Biochemist: The target is FeoA from Campylobacterales: MITLSQLNAGEKAFVTHIEADGELKQRLFSLGLRRGSHLKIKATSIAKSTMEIEVGSTLLALRFEEAKSIGVQRA

The starting binder is a nanobody, numbered sequentially along its chain: QVQLQESGGGLVQAGGSLRLSCKASGINISIYTVTWYRQAPGKERELVALINSDNLRGTVDSVKGRFTISRDNVQNTVYLEMNNLKPEDTAVYYCNADRDDLDLDYWGQGTQVTVSS

In silico complex, binder last:
Amino acid sequence: MITLSQLNAGEKAFVTHIEADGELKQRLFSLGLRRGSHLKIKATSIAKSTMEIEVGSTLLALRFEEAKSIGVQRA
Amino acid sequence: QVQLQESGGGLVQAGGSLRLSCKASGINISIYTVTWYRQAPGKERELVALINSDNLRGTVDSVKGRFTISRDNVQNTVYLEMNNLKPEDTAVYYCNADRDDLDLDYWGQGTQVTVSS
Repeated sequence: MITLSQLNAGEKAFVTHIEADGELKQRLFSLGLRRGSHLKIKATSIAKSTMEIEVGSTLLALRFEEAKSIGVQRA
Repeated sequence: QVQLQESGGGLVQAGGSLRLSCKASGINISIYTVTWYRQAPGKERELVALINSDNLRGTVDSVKGRFTISRDNVQNTVYLEMNNLKPEDTAVYYCNADRDDLDLDYWGQGTQVTVSS
């Protein structure tokens, strides 16, 4: 399995798995990231250690460390 | 008691079709994320397709365009329609029902799919 942190800008995927504790998991759910969510990588910033993803019509920013907790399959 | 019962497997020639069913009892399948996995002999179990409680669906690249996951809330059943089957699709197929907001899941016992060339 690959994680969201391994995707590059322009790639599309869907969420298969969330390896997060309750606090982070709840925050990800509130941001619209749950198993079955489809996403597209819009941008990454190595300098800020962040990535910007599109989920539905919403843009979300995640830290790479948070994205490591999210399993995906390329779509 | 909660049970997931897979059915619909069997022996089919390459290019053929099967529809697998995952019938749930003891839970309302519509509020779960249901995932089909498969495991071929000597290989790790792999995700094939999922459908979540918001009716969002995903399928892995190796079966995209050939497999379709769906849910019938009246029958409390999730289906995997498998078309254009290939020998590499031969595996035991399992359904898993998981609630994303709880660390609680259920597994079926599996149904064998065998695709002859």

How does it sit?

Structural biologist: All structures and binding outcomes here are model predictions, not assay measurements. CDR2 lies along the target's F14, R34, G36 and H38, while framework residues L47 and V60 rest against its T16 and Q73. The binder's T33, T35, D98 and D100 surround target R35, and CDR3 also reaches target K25 and F29. This design is our first reference.

Biochemist: What does S53E+G58T do in CDR2?

Structural biologist: S53 hydrogen-bonds to target R34, and G58 grazes target F14 and H38. The predicted loss is large, with no reliable pose. Threonine may crowd a spot that suits glycine, but the mutations are not separated.

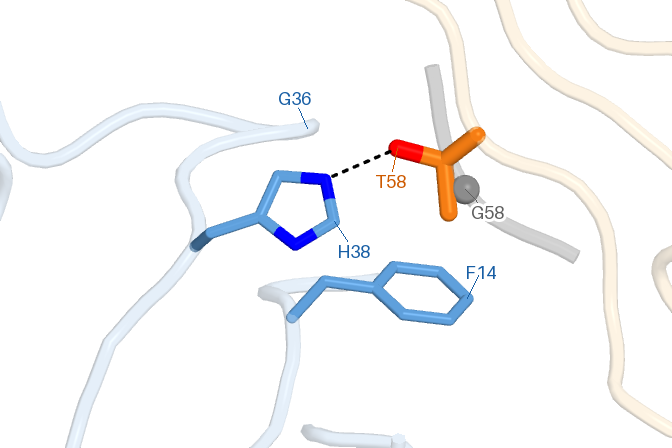
G58T near target F14, G36 and H38, with the old side chain gray, the new one orange and target residues blue. Each close-up shows one of several predicted models, with close polar atoms joined by dashes; the discussion ignores those that don't recur across predictions.

Biochemist: And I29S+L56E+R57P?

Structural biologist: I29 in CDR1 has no steady contact. In CDR2, L56 lies against target G36, and R57's backbone hydrogen-bonds to target H38. Predicted affinity is higher, making this the reference. E56 now rests on H38, P57 keeps the backbone bond, and the binder's L50 and N52 engage G36. Proline may stiffen the loop helpfully, though no single mutation can be credited.

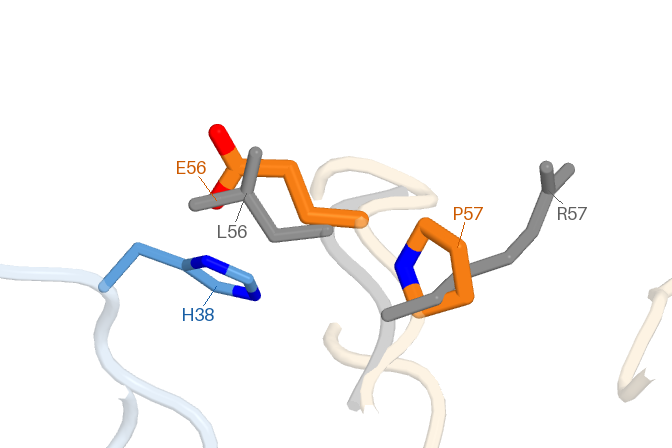
L56E+R57P near target H38, with the old binder laid onto the new pose.

Biochemist: What about G58T+D101R?

Structural biologist: G58 brushes target F14, while D101 in CDR3 touches target F29 and forms a salt bridge with R34. The modelled interaction gets much weaker, and the binder has no dependable placement. An arginine facing R34 could be repelled, but G58T, shared with the first variant, is also suspect.

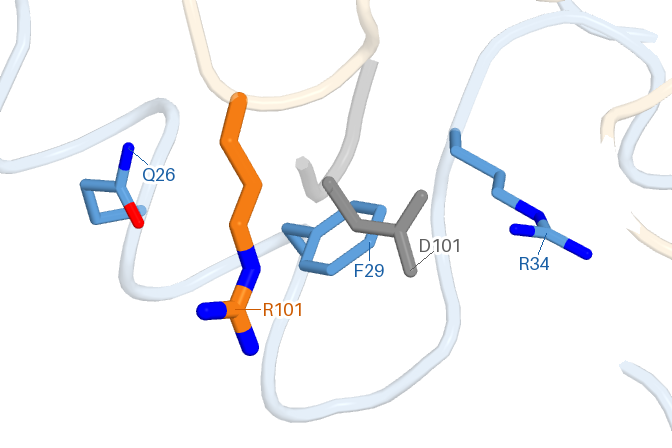
D101R near target Q26, F29 and R34.

Biochemist: What happens with D100E in CDR3?

Structural biologist: D100 sits against target F29. The mutation is predicted to stabilize the complex and joins the reference. E100 keeps F29 and adds both a salt bridge to target R35 and a hydrogen bond to its backbone. The extra methylene probably supplies the reach needed in this setting.

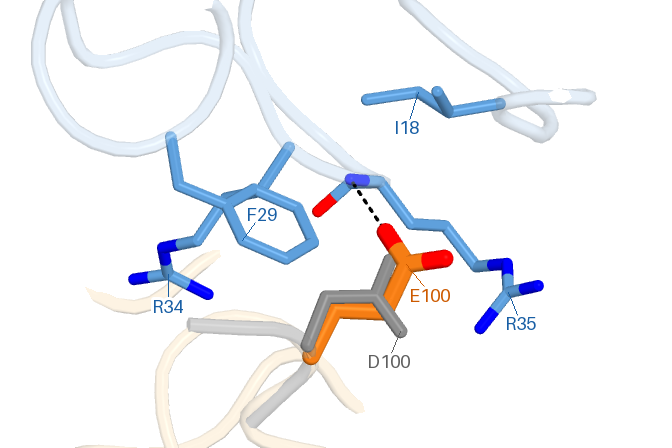
D100E near target I18, F29, R34 and R35.

Biochemist: And the same lengthening nearby, D98E?

Structural biologist: D98 forms a salt bridge with target R35. Here predicted affinity is lower, so aspartate stays. E98 preserves the bridge, but the binder's T33 and S53 lose their bonds to target R34. The longer side chain may fit poorly around R35.

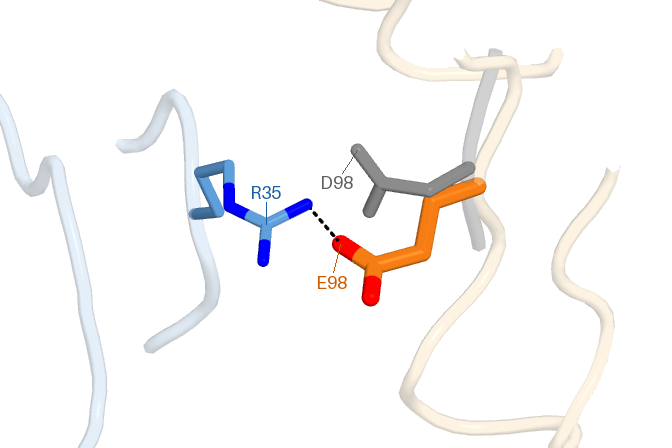
D98E beside target R35.

Biochemist: How does D101E+D103G fare?

Structural biologist: D101 contacts target F29 and R34, while D103, also in CDR3, now has no steady partner. The prediction hardly moves, and the reference stands. E101 makes the same contacts, suggesting either acid serves.

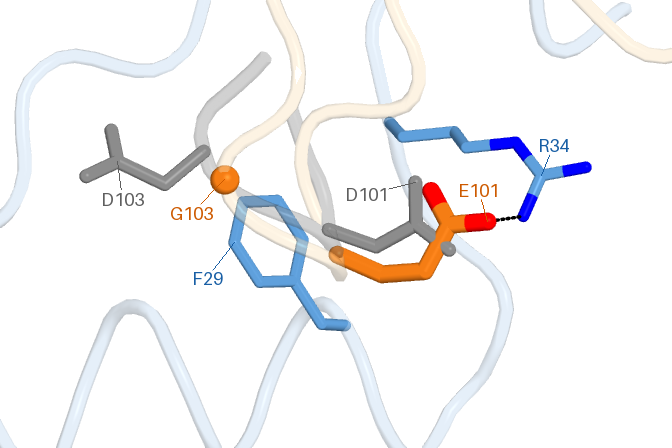
D101E+D103G, with target F29 and R34.

Biochemist: What if we revert with E56L+P57R+E100D?

Structural biologist: E56 and P57 contact target H38, and E100 holds target F29 and R35. This brings a large predicted loss and is dropped. L56 returns to target G36, R57 keeps the backbone bond, and D100 touches R35 without bonding to it. Only I29S remains, so it apparently cannot sustain the gains alone.

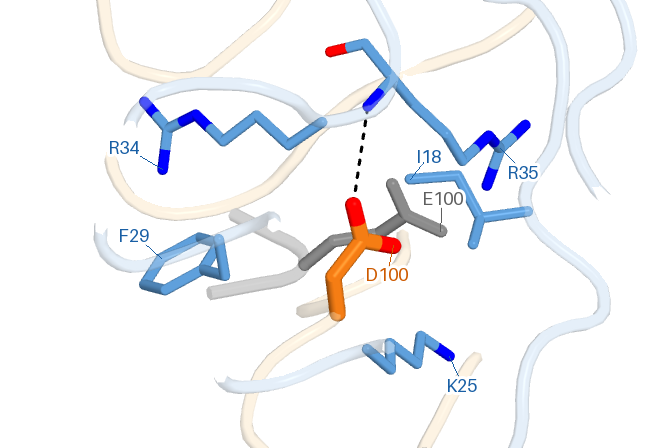
E100D near target I18, K25, F29, R34 and R35.

Biochemist: What does N52Y do in CDR2?

Structural biologist: N52 nestles against target G36 and hydrogen-bonds to its backbone. Tyrosine is predicted to destabilize the complex greatly. The pose shifts, Y52 moves to target R34 and the R35 backbone, and the binder's T33 loses its hold on both. The ring is probably too bulky for this close approach.

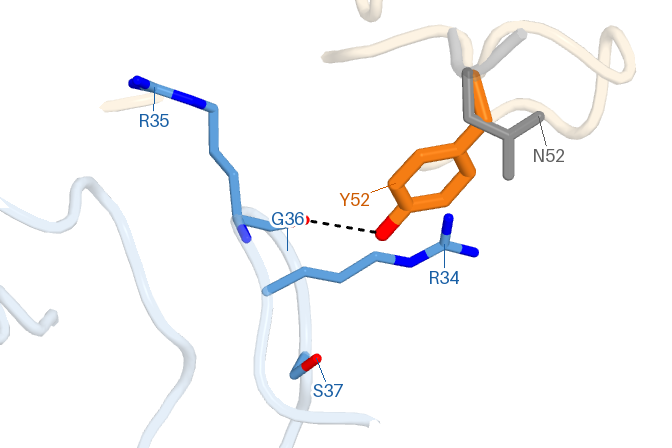
N52Y near target R34, R35, G36 and S37, with the old binder laid onto the new pose.

Biochemist: And N28S in CDR1?

Structural biologist: N28 makes no lasting target contact. Predicted affinity is about the same, so the reference keeps asparagine. Serine finds no partner either, which probably explains the indifference.

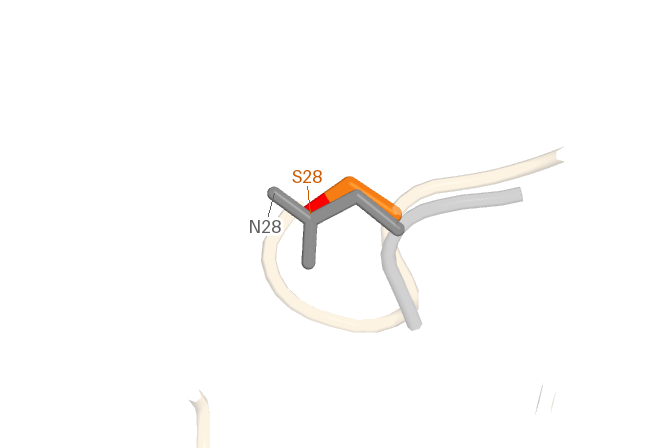
N28S, with no target residue close enough to be drawn.

Biochemist: What about D101E alone?

Structural biologist: D101 lies against target F29 and pairs with R34. The modelled interaction is essentially unchanged, and the reference stays. Glutamate preserves both contacts, so charge seems to matter more than length.

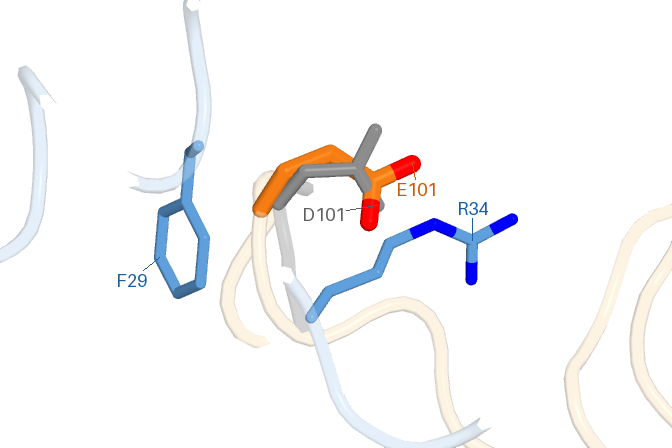
D101E beside target F29 and R34.

Biochemist: And D98S+D101E?

Structural biologist: D98 pairs with target R35, and D101 with R34. The modelled interaction gets stronger, giving a new reference. S98 hydrogen-bonds to R35, the binder's N96 joins it, and E101 keeps its contacts. Since D101E alone is neutral, D98S probably makes the difference. With E100 already supplying a countercharge, a small polar residue may fit around R35 better than another acid.

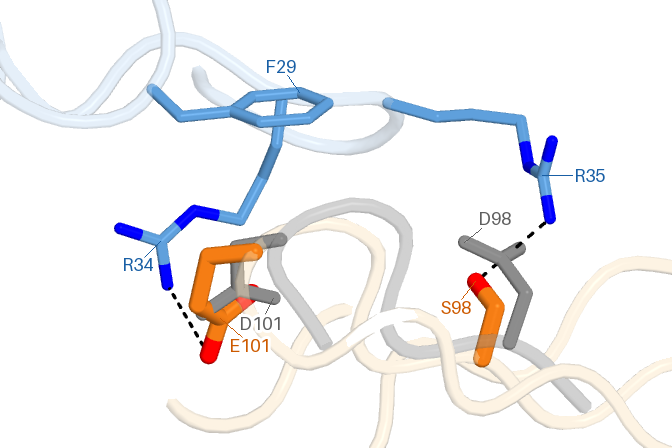
D98S+D101E near target F29, R34 and R35.

Biochemist: What happens with L50G in CDR2?

Structural biologist: L50 covers target F14 and G36. Predicted affinity is far lower, and no trustworthy pose emerges. Removing the side chain likely leaves a gap at a hydrophobic contact.

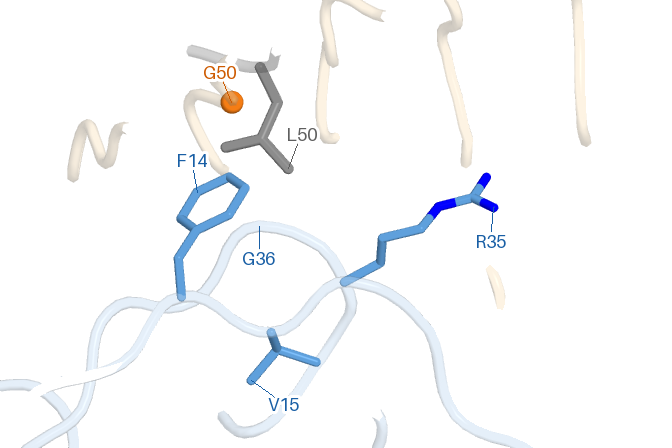
L50G near target F14, V15, R35 and G36.

Biochemist: How about N28D+T33S+D103G?

Structural biologist: N28 and D103 have no steady partners, while T33 in CDR1 hydrogen-bonds to the backbone of target R35. The result is a predicted loss, so none is kept. S33 retains the bond and the other two remain unengaged, so the contacts do not explain it.

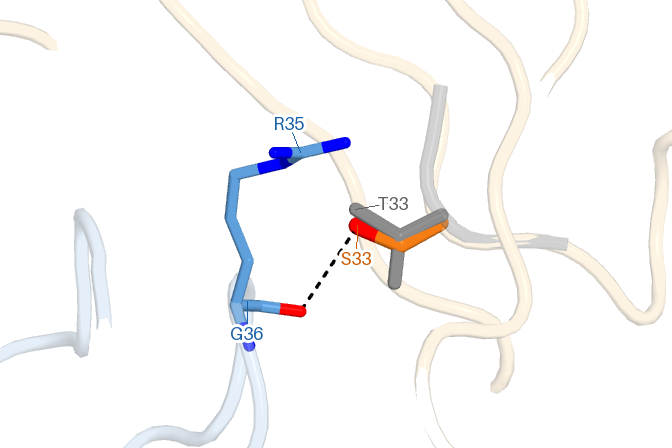
T33S beside target R35 and G36.

Biochemist: And T59Y in CDR2?

Structural biologist: T59 only skims target F14 and Q73. There is no appreciable predicted change, and threonine stays. Tyrosine skims the same residues, apparently burying little extra surface.

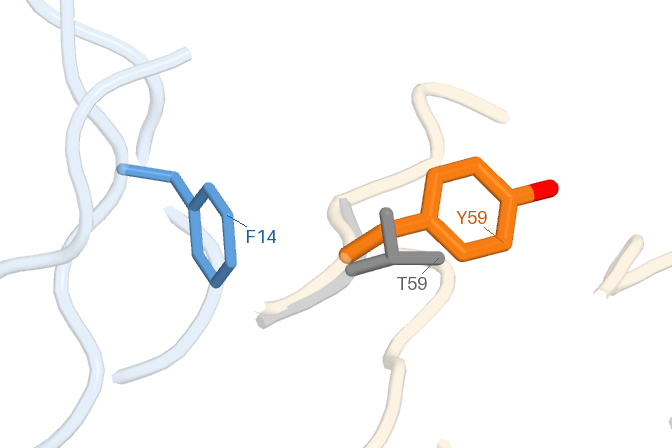
T59Y near target F14.

Biochemist: What does S30R do in CDR1?

Structural biologist: S30 has no stable target contact. Predicted affinity holds level, as does the reference. Arginine also engages nothing, so its charge is probably too distant to matter.

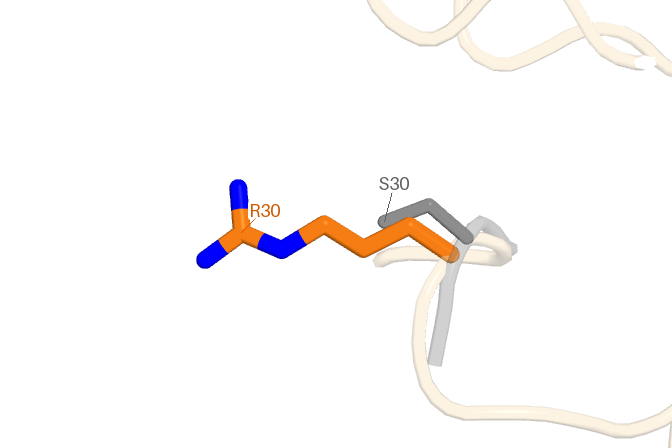
S30R, with no target residue near enough to be drawn.

Biochemist: And T33P?

Structural biologist: T33 bonds to the backbone of target R35. The modelled interaction gets far weaker. Proline hardly reaches R35, and the binder's E100 loses its own bond to that backbone. Proline cannot donate a hydrogen bond and may also distort the loop.

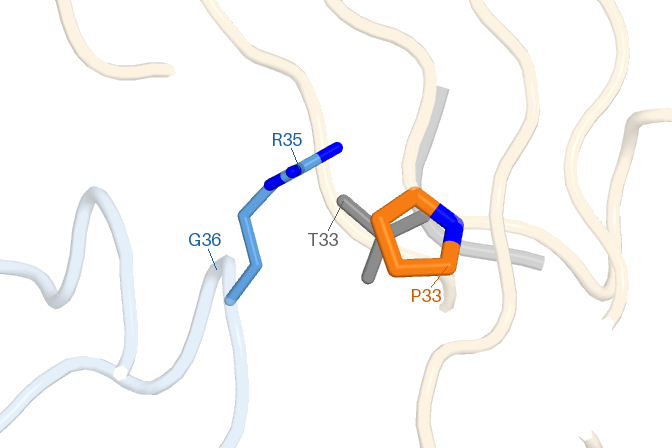
T33P beside target R35 and G36.

Biochemist: What about E100D alone in this reference?

Structural biologist: E100 touches target F29 and binds R35 through both charge and backbone. Predicted affinity is about unchanged, so glutamate stays. D100 now makes all those contacts, although the binder's S98 loses its bond to R35. Glutamate's earlier advantage therefore seems to depend on its neighbours, perhaps position 98.

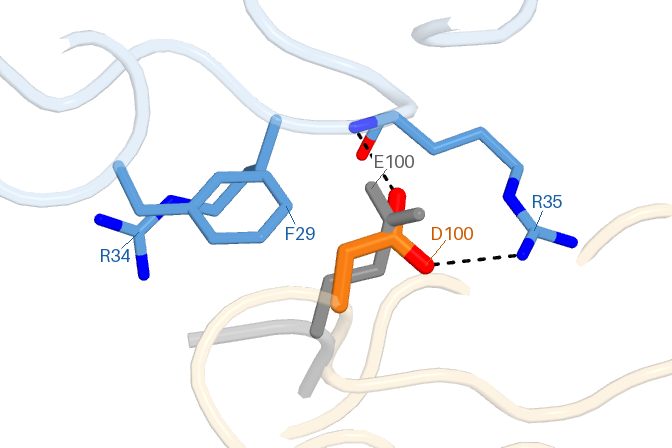
E100D near target F29, R34 and R35.

Biochemist: Which design is best overall?

Structural biologist: The one carrying I29S+L56E+R57P+D98S+D100E+D101E, with a confidently modelled interface and far higher predicted affinity than the start: QVQLQESGGGLVQAGGSLRLSCKASGINSSIYTVTWYRQAPGKERELVALINSDNEPGTVDSVKGRFTISRDNVQNTVYLEMNNLKPEDTAVYYCNASREELDLDYWGQGTQVTVSS

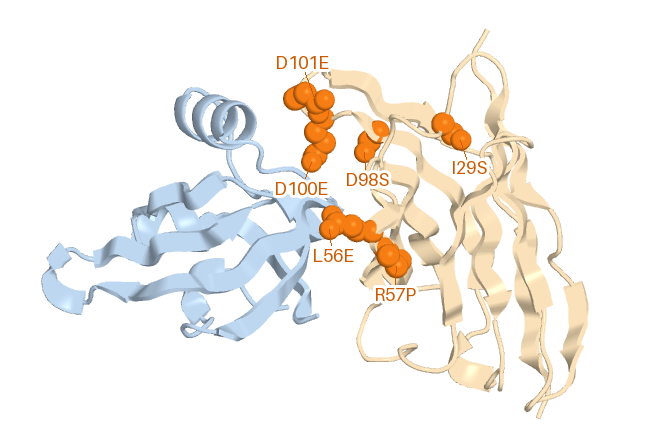
The whole final complex, with the target pale blue, the binder pale orange and side chains that differ from the start as orange spheres.

Biochemist: So what does this target want?

Structural biologist: The predictions favor a binder built around the target's R34–R35–G36 loop. That means acids of either length at binder positions 100 and 101, lying against target F29 and pairing with R35 and R34. Target R35 also takes hydrogen bonds from the binder's T33, Y37, N96 and S98, with small, neutral serine preferred at 98.

In CDR2, they favor hydrophobic L50 over target F14, compact N52 at the G36 backbone, and E56 with P57 beside H38. Framework residues L47, D61 and K64 complete the interface at target T16, Q73 and R74.

They disfavor proline at binder position 33, glycine at 50, a bulky ring at 52 and glutamate at 98. G58T, S53E and D101R deserve caution, though each appears only in combination. Single mutations at 28, 30 and 59 offer no predicted gain.